The surface this binder covered on the cupin domain of a Bacteroidales WbuC-family metalloprotein consisted of a histidine-lined pocket among the strands, an arginine-rich stretch at its edge, and a proline-rich loop near the C-terminus. All structures and binding effects described here were predicted by computation, and none was measured in an experiment.

Target sequence: MLIDNKLLDEVAALARTSERLRMNRDMRNSTDDTSQRMLNALEIGTVLPIHRHPTTSETQLLLRGKIDVMFYDDHRREIERFHLDPRNGMYGVDIPAGTWHNLVVIEPAVIFEAKDGTYKPISPEDVL

Starting minibinder, 67 residues: TYLDKLYKERGPHMESKEAFIKELKAHLKVKFGVDVPDDPEAEDRIIKEQMQNPAFAAIVDLLKDGL

This is the structural model for those sequences.
């Protein structure tokens, strides 16, 4: 399967009609895959709580659009902000395991994300 | 049921509908102080009501993708 503008447009169109204002395209081989990989199309107004992944790291590469990714301490205090825009050479972010983070969509975006472990549903202690 | 629809839209990548409901109830208890009985009618009704709370809805949306 080619990852091209046609595929990105298809996922973005689904995101625009989604109640979540986002849509993923799962690229795992099965639900047991130890390598989570997906496209995620994000519309302006996407709401993402501050959360963490205690056992997996995460890489996000921005294929189109513009987003800010933020890191936080245990008290909801922003400690780092990354301004992602591929047109300016700001392509992505690498998020260590256990890092509190979220994002905000500045221009409608599509990311490729990967996590180095099997999917685990987020637990209550991992959402601020 | 409402939960059948919600599971299809937010949780089909999880092990089962039962696992999805268990996770929702854990978040409701820990973050919102809401106890949900182990009864299909009560589960459907209470979770439907709680989805009106944007804070809970945003957590349920995270179960679909972890960003």
């Amino acid at each position: 399967m080619l990852i091209d503008n046609k595929l990105l447009d298809e996922v973005a169109a689904l995101a625009r009609t989604s109640e979540r204002l986002r849509m993923n395209r799962d690229m795992r081989n099965s639900t047991d895959d130890t390598s989570q990989r997906m496209l995620n199309a994000l519309e302006i107004g996407t709401v993402l709580p501050i959360h963490r992944h205690p056992t997996t790291s995460e890489t996000q590469l921005l294929l189109r659009g513009k987003i800010d990714v933020m890191f936080y301490d245990d008290h909801r205090r922003e400690i780092e902000r990354f301004h992602l825009d591929p047109r300016n050479g700001m392509y992505g972010v690498d998020i260590p395991a256990g890092t509190w983070h979220n994002l905000v969509v500045i221009e409608p975006a599509v990311i490729f994300e990967a996590k180095d472990g099997t999917y685990k549903p987020i637990s209550p202690e991992d959402v601020l | 049921t409402y939960l059948d629809k919600l599971y299809k839209e937010r949780g089909p990548h999880m092990e089962s509908k039962e696992a999805f409901i268990k996770e929702l109830k854990a978040h409701l208890k820990v973050k919102f102080g809401v106890d949900v009985p182990d009864d299909p009618e009560a589960e459907d009704r209470i979770i439907k009501e709680q989805m009106q709370n944007p804070a809970f809805a945003a957590i349920v949306d995270l179960l679909k993708d972890g960003l």

Each variant was built on the best design so far, which I call the parent sequence. Mutations are always in the binder, and target residues are labelled as such.

The first variant combined H13N, E23Y, D61Y and G66N. Originally, H13 hydrogen-bonded to target Y119, E23 lay against target P121, D61 met target R20, and the G66 backbone bonded to target H51 and H53. In this binder, the mutations boosted predicted binding and were carried forward. N13 bonded to target R28, Y23 covered target P121 and I122, Y61 stayed on target R20, and N66 reached target K115 and Y119. Broader coverage of both pocket edges may have helped, though no single mutation could be credited.

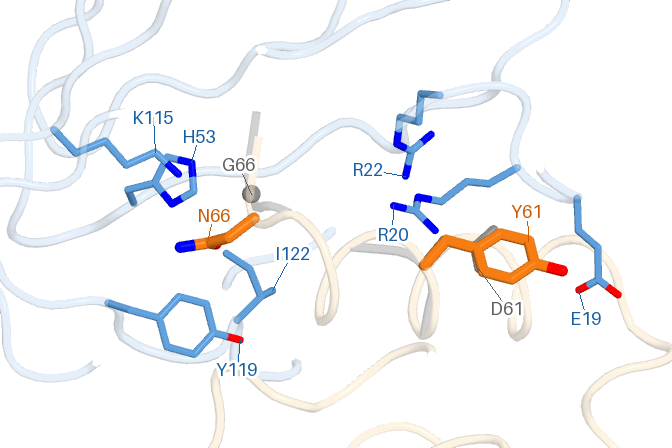
G66N and D61Y near target R20, K115 and Y119, with old side chains gray, new ones orange and target residues blue. Throughout, dashed lines are the polar contacts of just the one model drawn; the text follows the consensus of the predictions, so the two can differ.

Next came M14R, Y61F, L63N and D65P. M14 and L63 had rested on target P121, Y61 had touched target R20, and D65 had formed salt bridges with target R20 and R22. With these swapped in, the design ended up a far weaker binder in the prediction. It could not be placed reliably on the target. Plausibly, proline removed a useful charge and strained helix 4, while the proline-rich loop lost nonpolar partners.

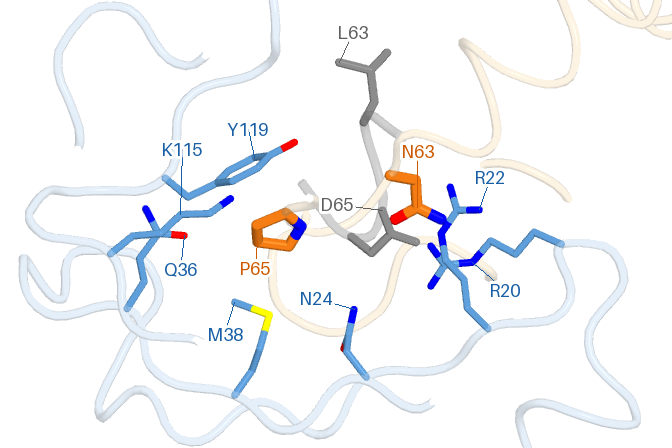
D65P and L63N, with target R20, R22 and Y119.

H27L and N66L replaced a histidine lying along target I122 to P124, bonded to the backbone there, and an asparagine beside target Y119. Judged against the parent sequence, the pair conferred greatly diminished predicted binding. L27 kept only target P124, while L66 met target D26, R28, M38 and Y119. Reduced loop coverage and a greasy side chain among charges were both possible causes.

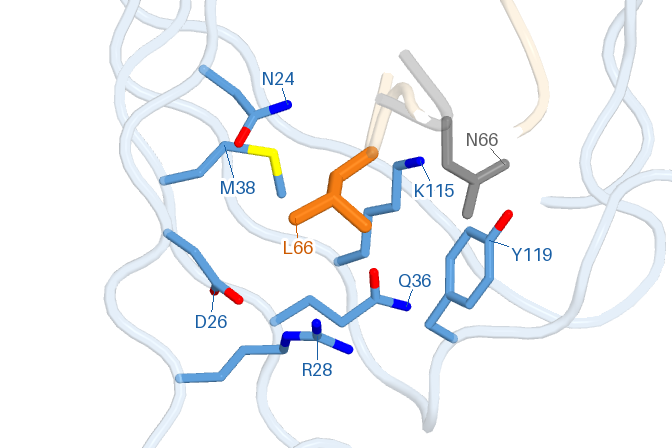
N66L, with target D26, R28, M38 and Y119.

N13E and N66Y changed two loop asparagines touching target Y119, the first also bonded to target R28. Once they were made, the binder was expected to grip more loosely than the parent sequence. Yet E13 formed a salt bridge with target R28, and Y66 spread across target N24, R28, M38 and Y119. These contacts did not explain the loss, although the ring may have been too bulky.

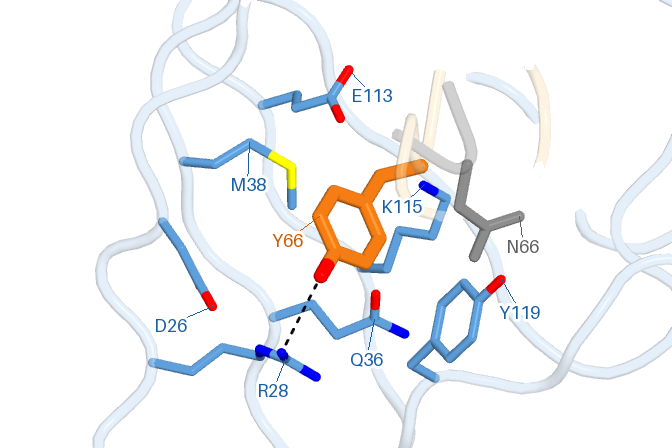
N66Y, with target R28, M38 and Y119.

A26G and L63P fell in helices 2 and 4. A26 had only grazed target P124, whereas L63 contacted target P121 and I122 and made a backbone bond to target Y119. Introduced into this binder, they were a major setback for modelled binding. G26 remained peripheral, and P63 merely brushed target Y119. Glycine and proline both tend to destabilize helices, which probably compounded the lost packing.

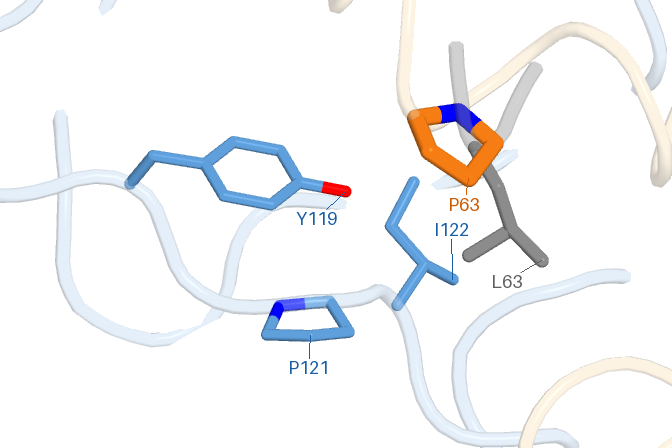
L63P, with target Y119, P121 and I122.

Another variant carried R10Y, N13G, H27F and Y61D. R10 had no lasting partner, N13 bonded to target R28, H27 bonded to the backbone of target I122, and Y61 leaned on target R20. In this binder, the set sharply reduced computed binding. F27 spanned target I122 to P124 and V127, and D61 still met target R20, but Y10 and G13 hardly reached the target. Losing the N13 and Y61 side chains may have outweighed any gain.

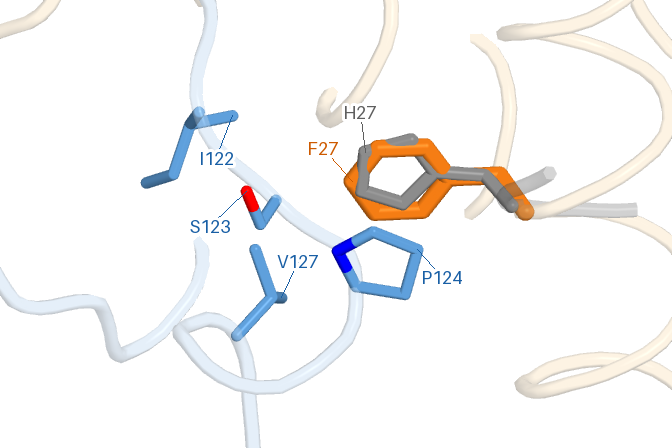
H27F, with target I122, S123, P124 and V127.

K31R and L67M altered a lysine bonded to the backbone of target P124 and V127, and the terminal leucine seated against target R22, N40 and L48. With both swapped in, the design was predicted to bind much like the parent sequence, which was retained. R31 bonded to the backbone of target V127 and L128, near the like charge of target R76. M67 kept the pocket contacts and added target L42. Each apparently did its predecessor's job.

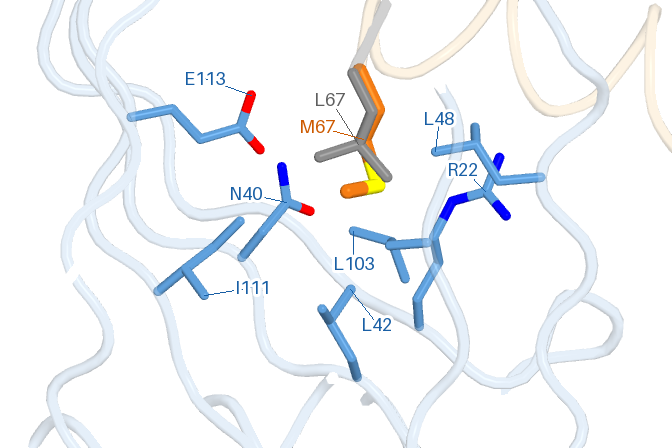
L67M, with target R22, N40, L42 and L48.

K31M and D65Q removed two charges: the lysine that bonded to the target's C-terminal backbone, and the aspartate paired with target R20 and R22. Compared with the parent sequence, they gave much poorer predicted binding. No dependable bound arrangement emerged. Methionine cannot donate lysine's hydrogen bonds and glutamine cannot form salt bridges, so either could have been responsible.

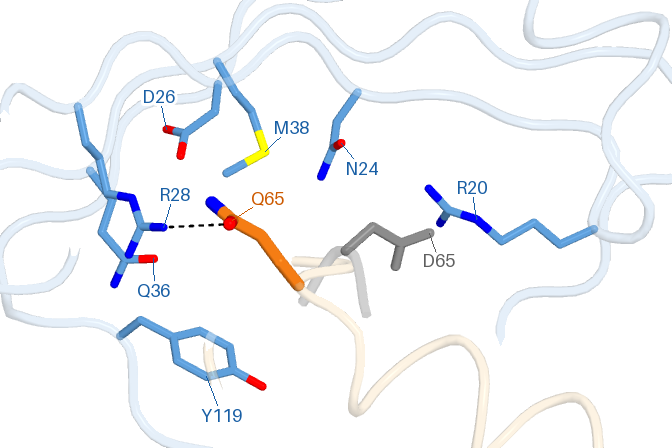
D65Q, with target R20, N24 and M38.

R10Y and M14F replaced a helix 1 arginine lacking a steady contact and a loop methionine on target P121. Once these were made, the modelled binder gripped more tightly, and it became the parent sequence. Y10 hydrogen-bonded to target E19 and lay against target R20, while F14 sat on target P121. Aromatic rings suit both arginine and proline surfaces, and removing a positive charge near target R20 may also have helped.

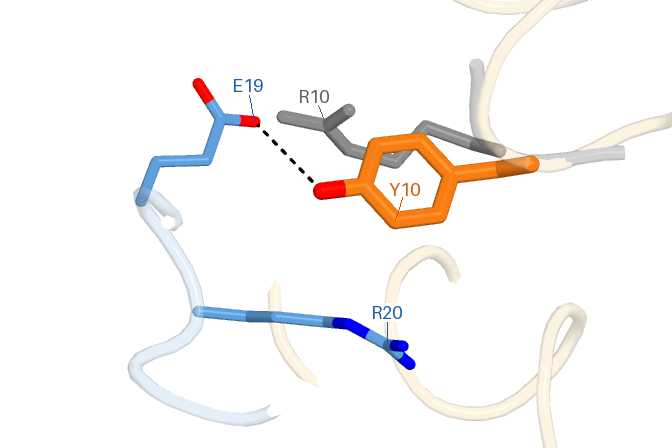
R10Y, with target E19 and R20.

H27F was then paired with K64A. In this parent sequence, H27 touched only target P124, and K64 lay against target N24 and the similarly charged target R20. Introduced together, they were an improvement for predicted binding, and both were kept. F27 covered target I122, S123 and P124, the A64 backbone bonded to target N24, and binder E9 gained a salt bridge to target R20. Better loop packing and less repulsion were likely contributors. Both H27F and R10Y had appeared in an earlier losing variant, so a group's result need not apply to each member.

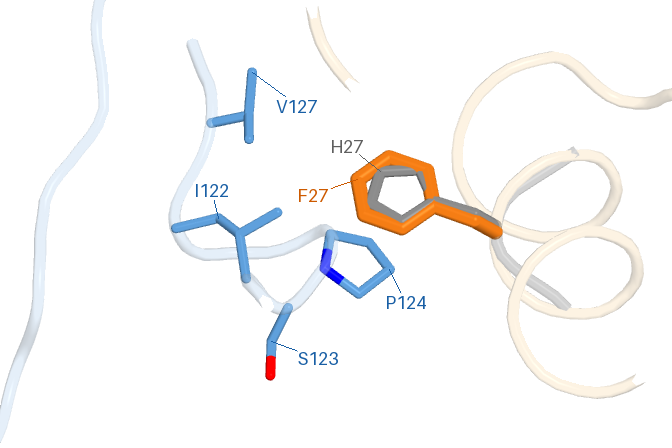
H27F, with target I122, S123 and P124.

Y61H and D65A both fell in helix 4. Y61 had covered target E19 and R20, while D65 paired with target R22 and bonded to target N40 and K115. In this binder, the mutations reduced predicted binding. H61 contacted only target R20, and A65 only target N24. Dismantling the aspartate's polar network probably mattered, though the smaller ring could have shared the blame.

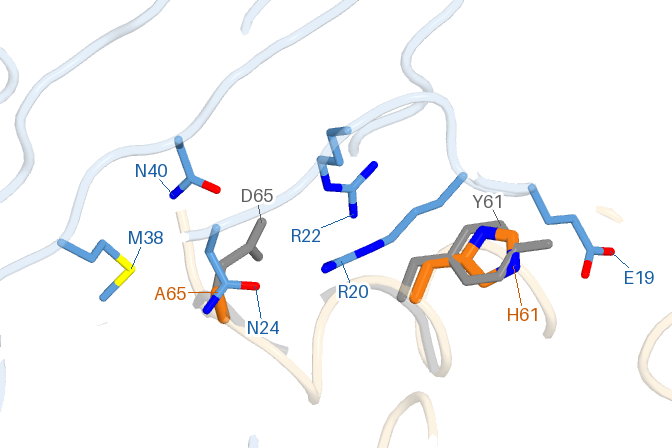
D65A and Y61H, with target E19, R20, R22 and N40.

N13F and L67Q replaced the asparagine bonded to target R28 and the leucine now nestled against target R22, L48 and L103. Swapping them in left a far weaker binder, as computed. F13 kept target Y119 but lost the hydrogen bond. Q67 bonded to target H51 and E113 but gave up the leucine's packing, suggesting that polar bonds were a poor substitute there.

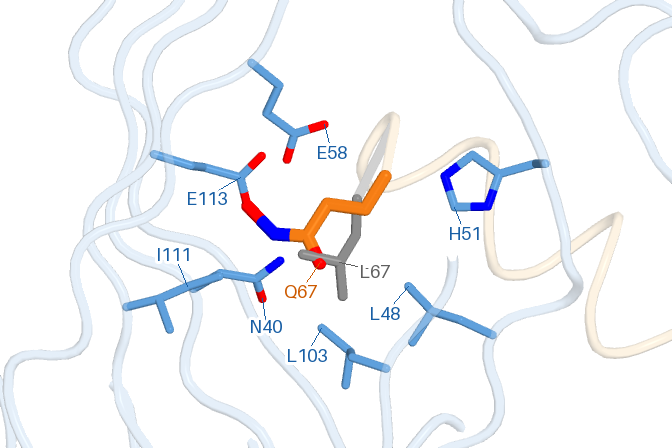
L67Q, with target L48, H51, L103 and E113.

F27V and L62Y changed the ring lying along target I122 to P124 and a leucine touching target H51 and I122. Judged against the parent sequence, they conferred severely diminished binding in the model. V27 scarcely reached target P124, while Y62 added target L48 and hydrogen bonds to target H51 and H53. Those additions apparently could not offset the uncovered loop, or the tyrosine itself fitted poorly.

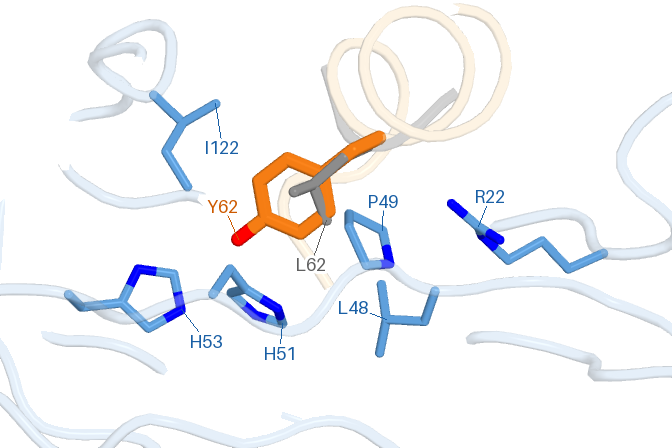
L62Y, with target L48, H51, H53 and I122.

K31R returned alongside N66Q. K31 had bonded to the backbone of target P124 and V127, and N66 to that of target K120 while resting on target H53 and Y119. Once both were made, the expected grip was about as tight as before, and the parent sequence stayed. R31 preserved its bonds, and Q66 additionally reached target P121 and I122. Conserving the charge and the amide seemed sufficient, and the extra reach brought no evident benefit.

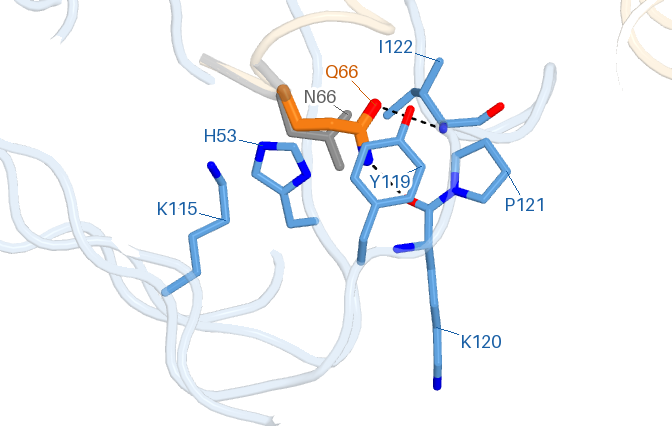
N66Q, with target H53, Y119, K120 and I122.

I59A and L67V shortened an isoleucine touching target V127 and the leucine against target R22, L48 and L103. Introduced into this binder, they were roughly neutral for predicted binding and were not kept. A59 made little contact, while V67 sat against target R22, L48 and E113. The isoleucine looked dispensable, and the pocket seemed to accept a smaller hydrophobic residue.

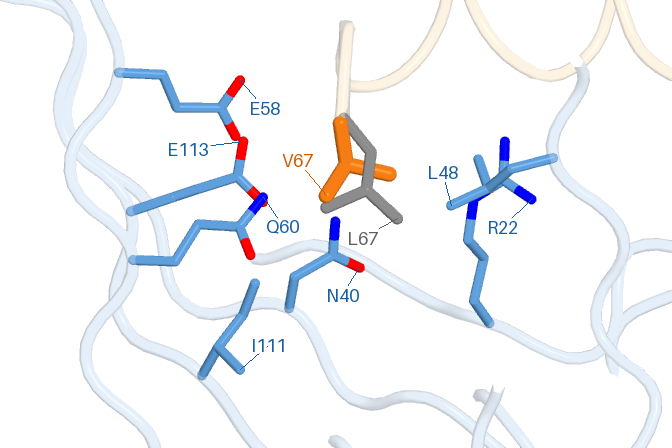
L67V, with target R22, L48 and E113.

E9K and F27G reversed the charge paired with target R20 and removed the ring covering target I122 to P124. In this binder, they lowered computed binding. K9 found a replacement salt bridge with target E19, but G27 only skimmed target P124. Lost packing and a more flexible helix 2 were plausible costs.

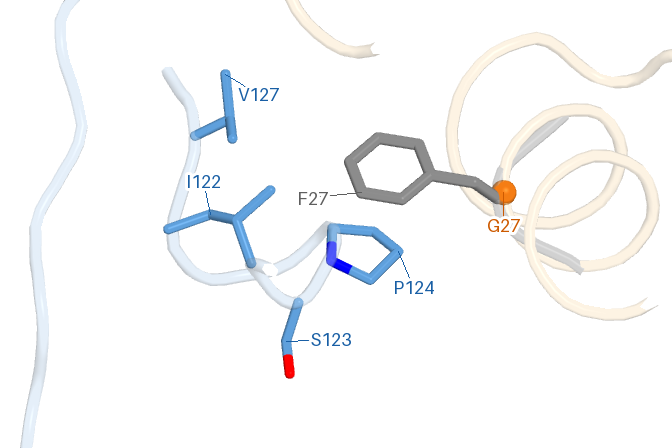
F27G, with target I122, S123 and P124.

F27M and L67E replaced that same ring and the leucine touching target R22, L48 and L103. With these swapped in, the design came out a weaker predicted binder. M27 reached only target P124. E67 hydrogen-bonded to target Q60 but sat close to target E58 and E113, so repulsion probably added to the thinner loop coverage.

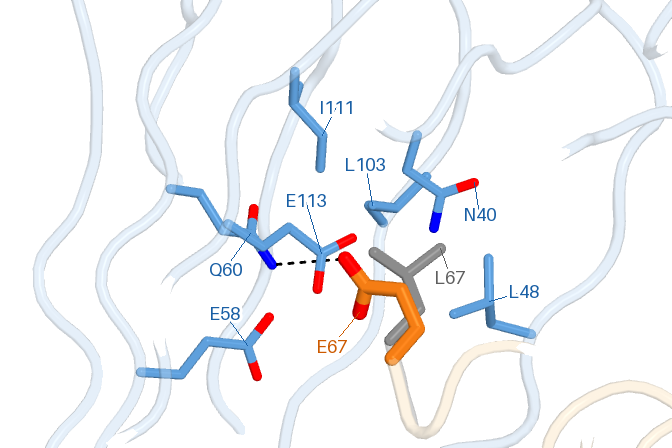
L67E, with target E58, Q60 and E113.

L63Y and L67K exchanged the leucine on target P121 and the one in the pocket. Relative to the parent sequence, they conferred much weaker predicted binding. Y63 bonded to the backbone of target I122, but the bond to target Y119 disappeared. K67 formed salt bridges with target E58 and E113 while losing the nonpolar contacts. Burying a charge means stripping away its water, a cost these bridges may not have repaid.

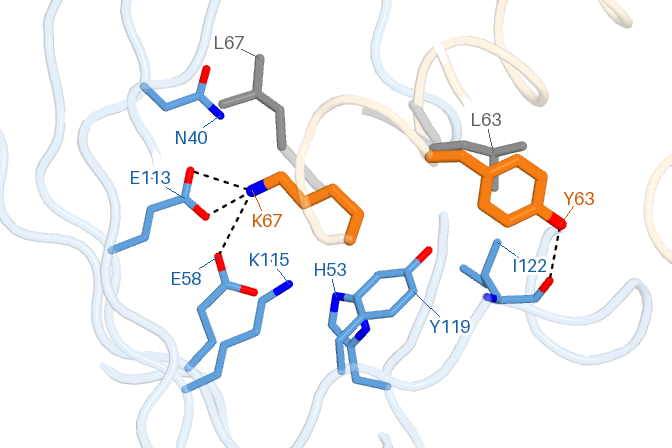
L67K and L63Y, with target E58, E113 and I122 and the old binder laid onto the new pose.

P12S and Y61L changed a loop proline grazing target T31 and the tyrosine over target E19 and R20. Once they were made, the binder was predicted to hold on more loosely than the parent sequence. S12 stayed marginal, L61 kept only target R20, and binder E9 and Y10 lost their hold on that arginine. The tyrosine may have organized this cluster, though a looser loop could also have disturbed it.

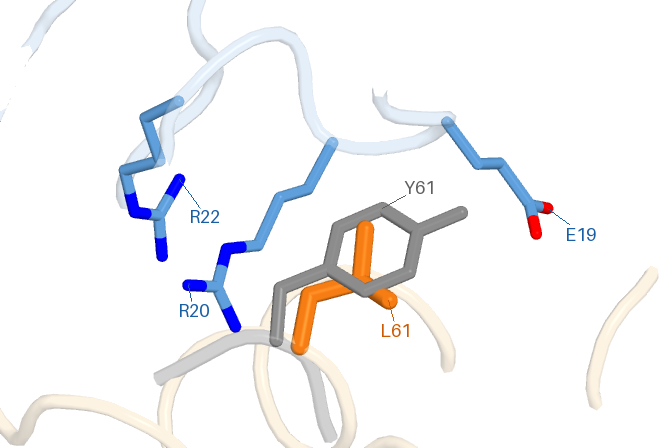
Y61L, with target E19, R20 and R22.

The best design overall carried R10Y, H13N, M14F, E23Y, H27F, D61Y, K64A and G66N. It was predicted to bind far better than the start, with a confidently modelled interface.

Final sequence: TYLDKLYKEYGPNFESKEAFIKYLKAFLKVKFGVDVPDDPEAEDRIIKEQMQNPAFAAIVYLLADNL

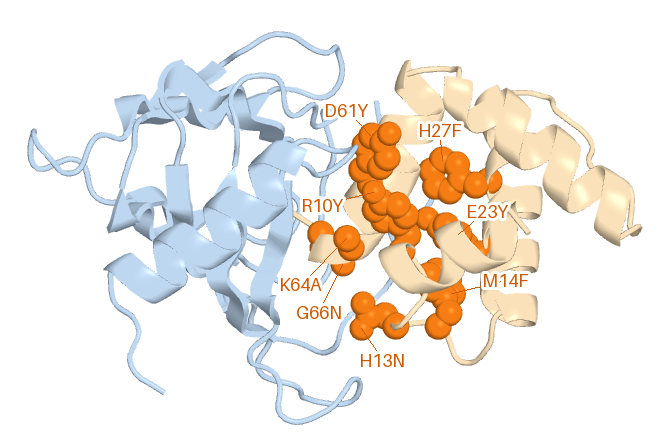
The whole final complex, with the target pale blue, the binder pale orange and side chains that differ from the start as orange spheres.

Because mutations always came in groups, the preferences at individual positions remained inferences. At the pocket, the predictions favored a hydrophobic binder residue 67 (leucine, methionine or valine), an amide at 66, and aspartate at 65 to pair with target R22. Along the loop from target Y119 to V127, they favored aromatic rings at binder positions 14, 23 and 27, leucines at 62 and 63, asparagine at 13, and lysine or arginine at 31. Around target R20, they favored binder tyrosines at 10 and 61, glutamate at 9 and alanine at 64. They argued against polar or charged side chains at 67, bulky hydrophobic ones at 66, losing the ring at 27 or the acid at 65, positive charge near target R20, and glycine or proline within the contacting helices.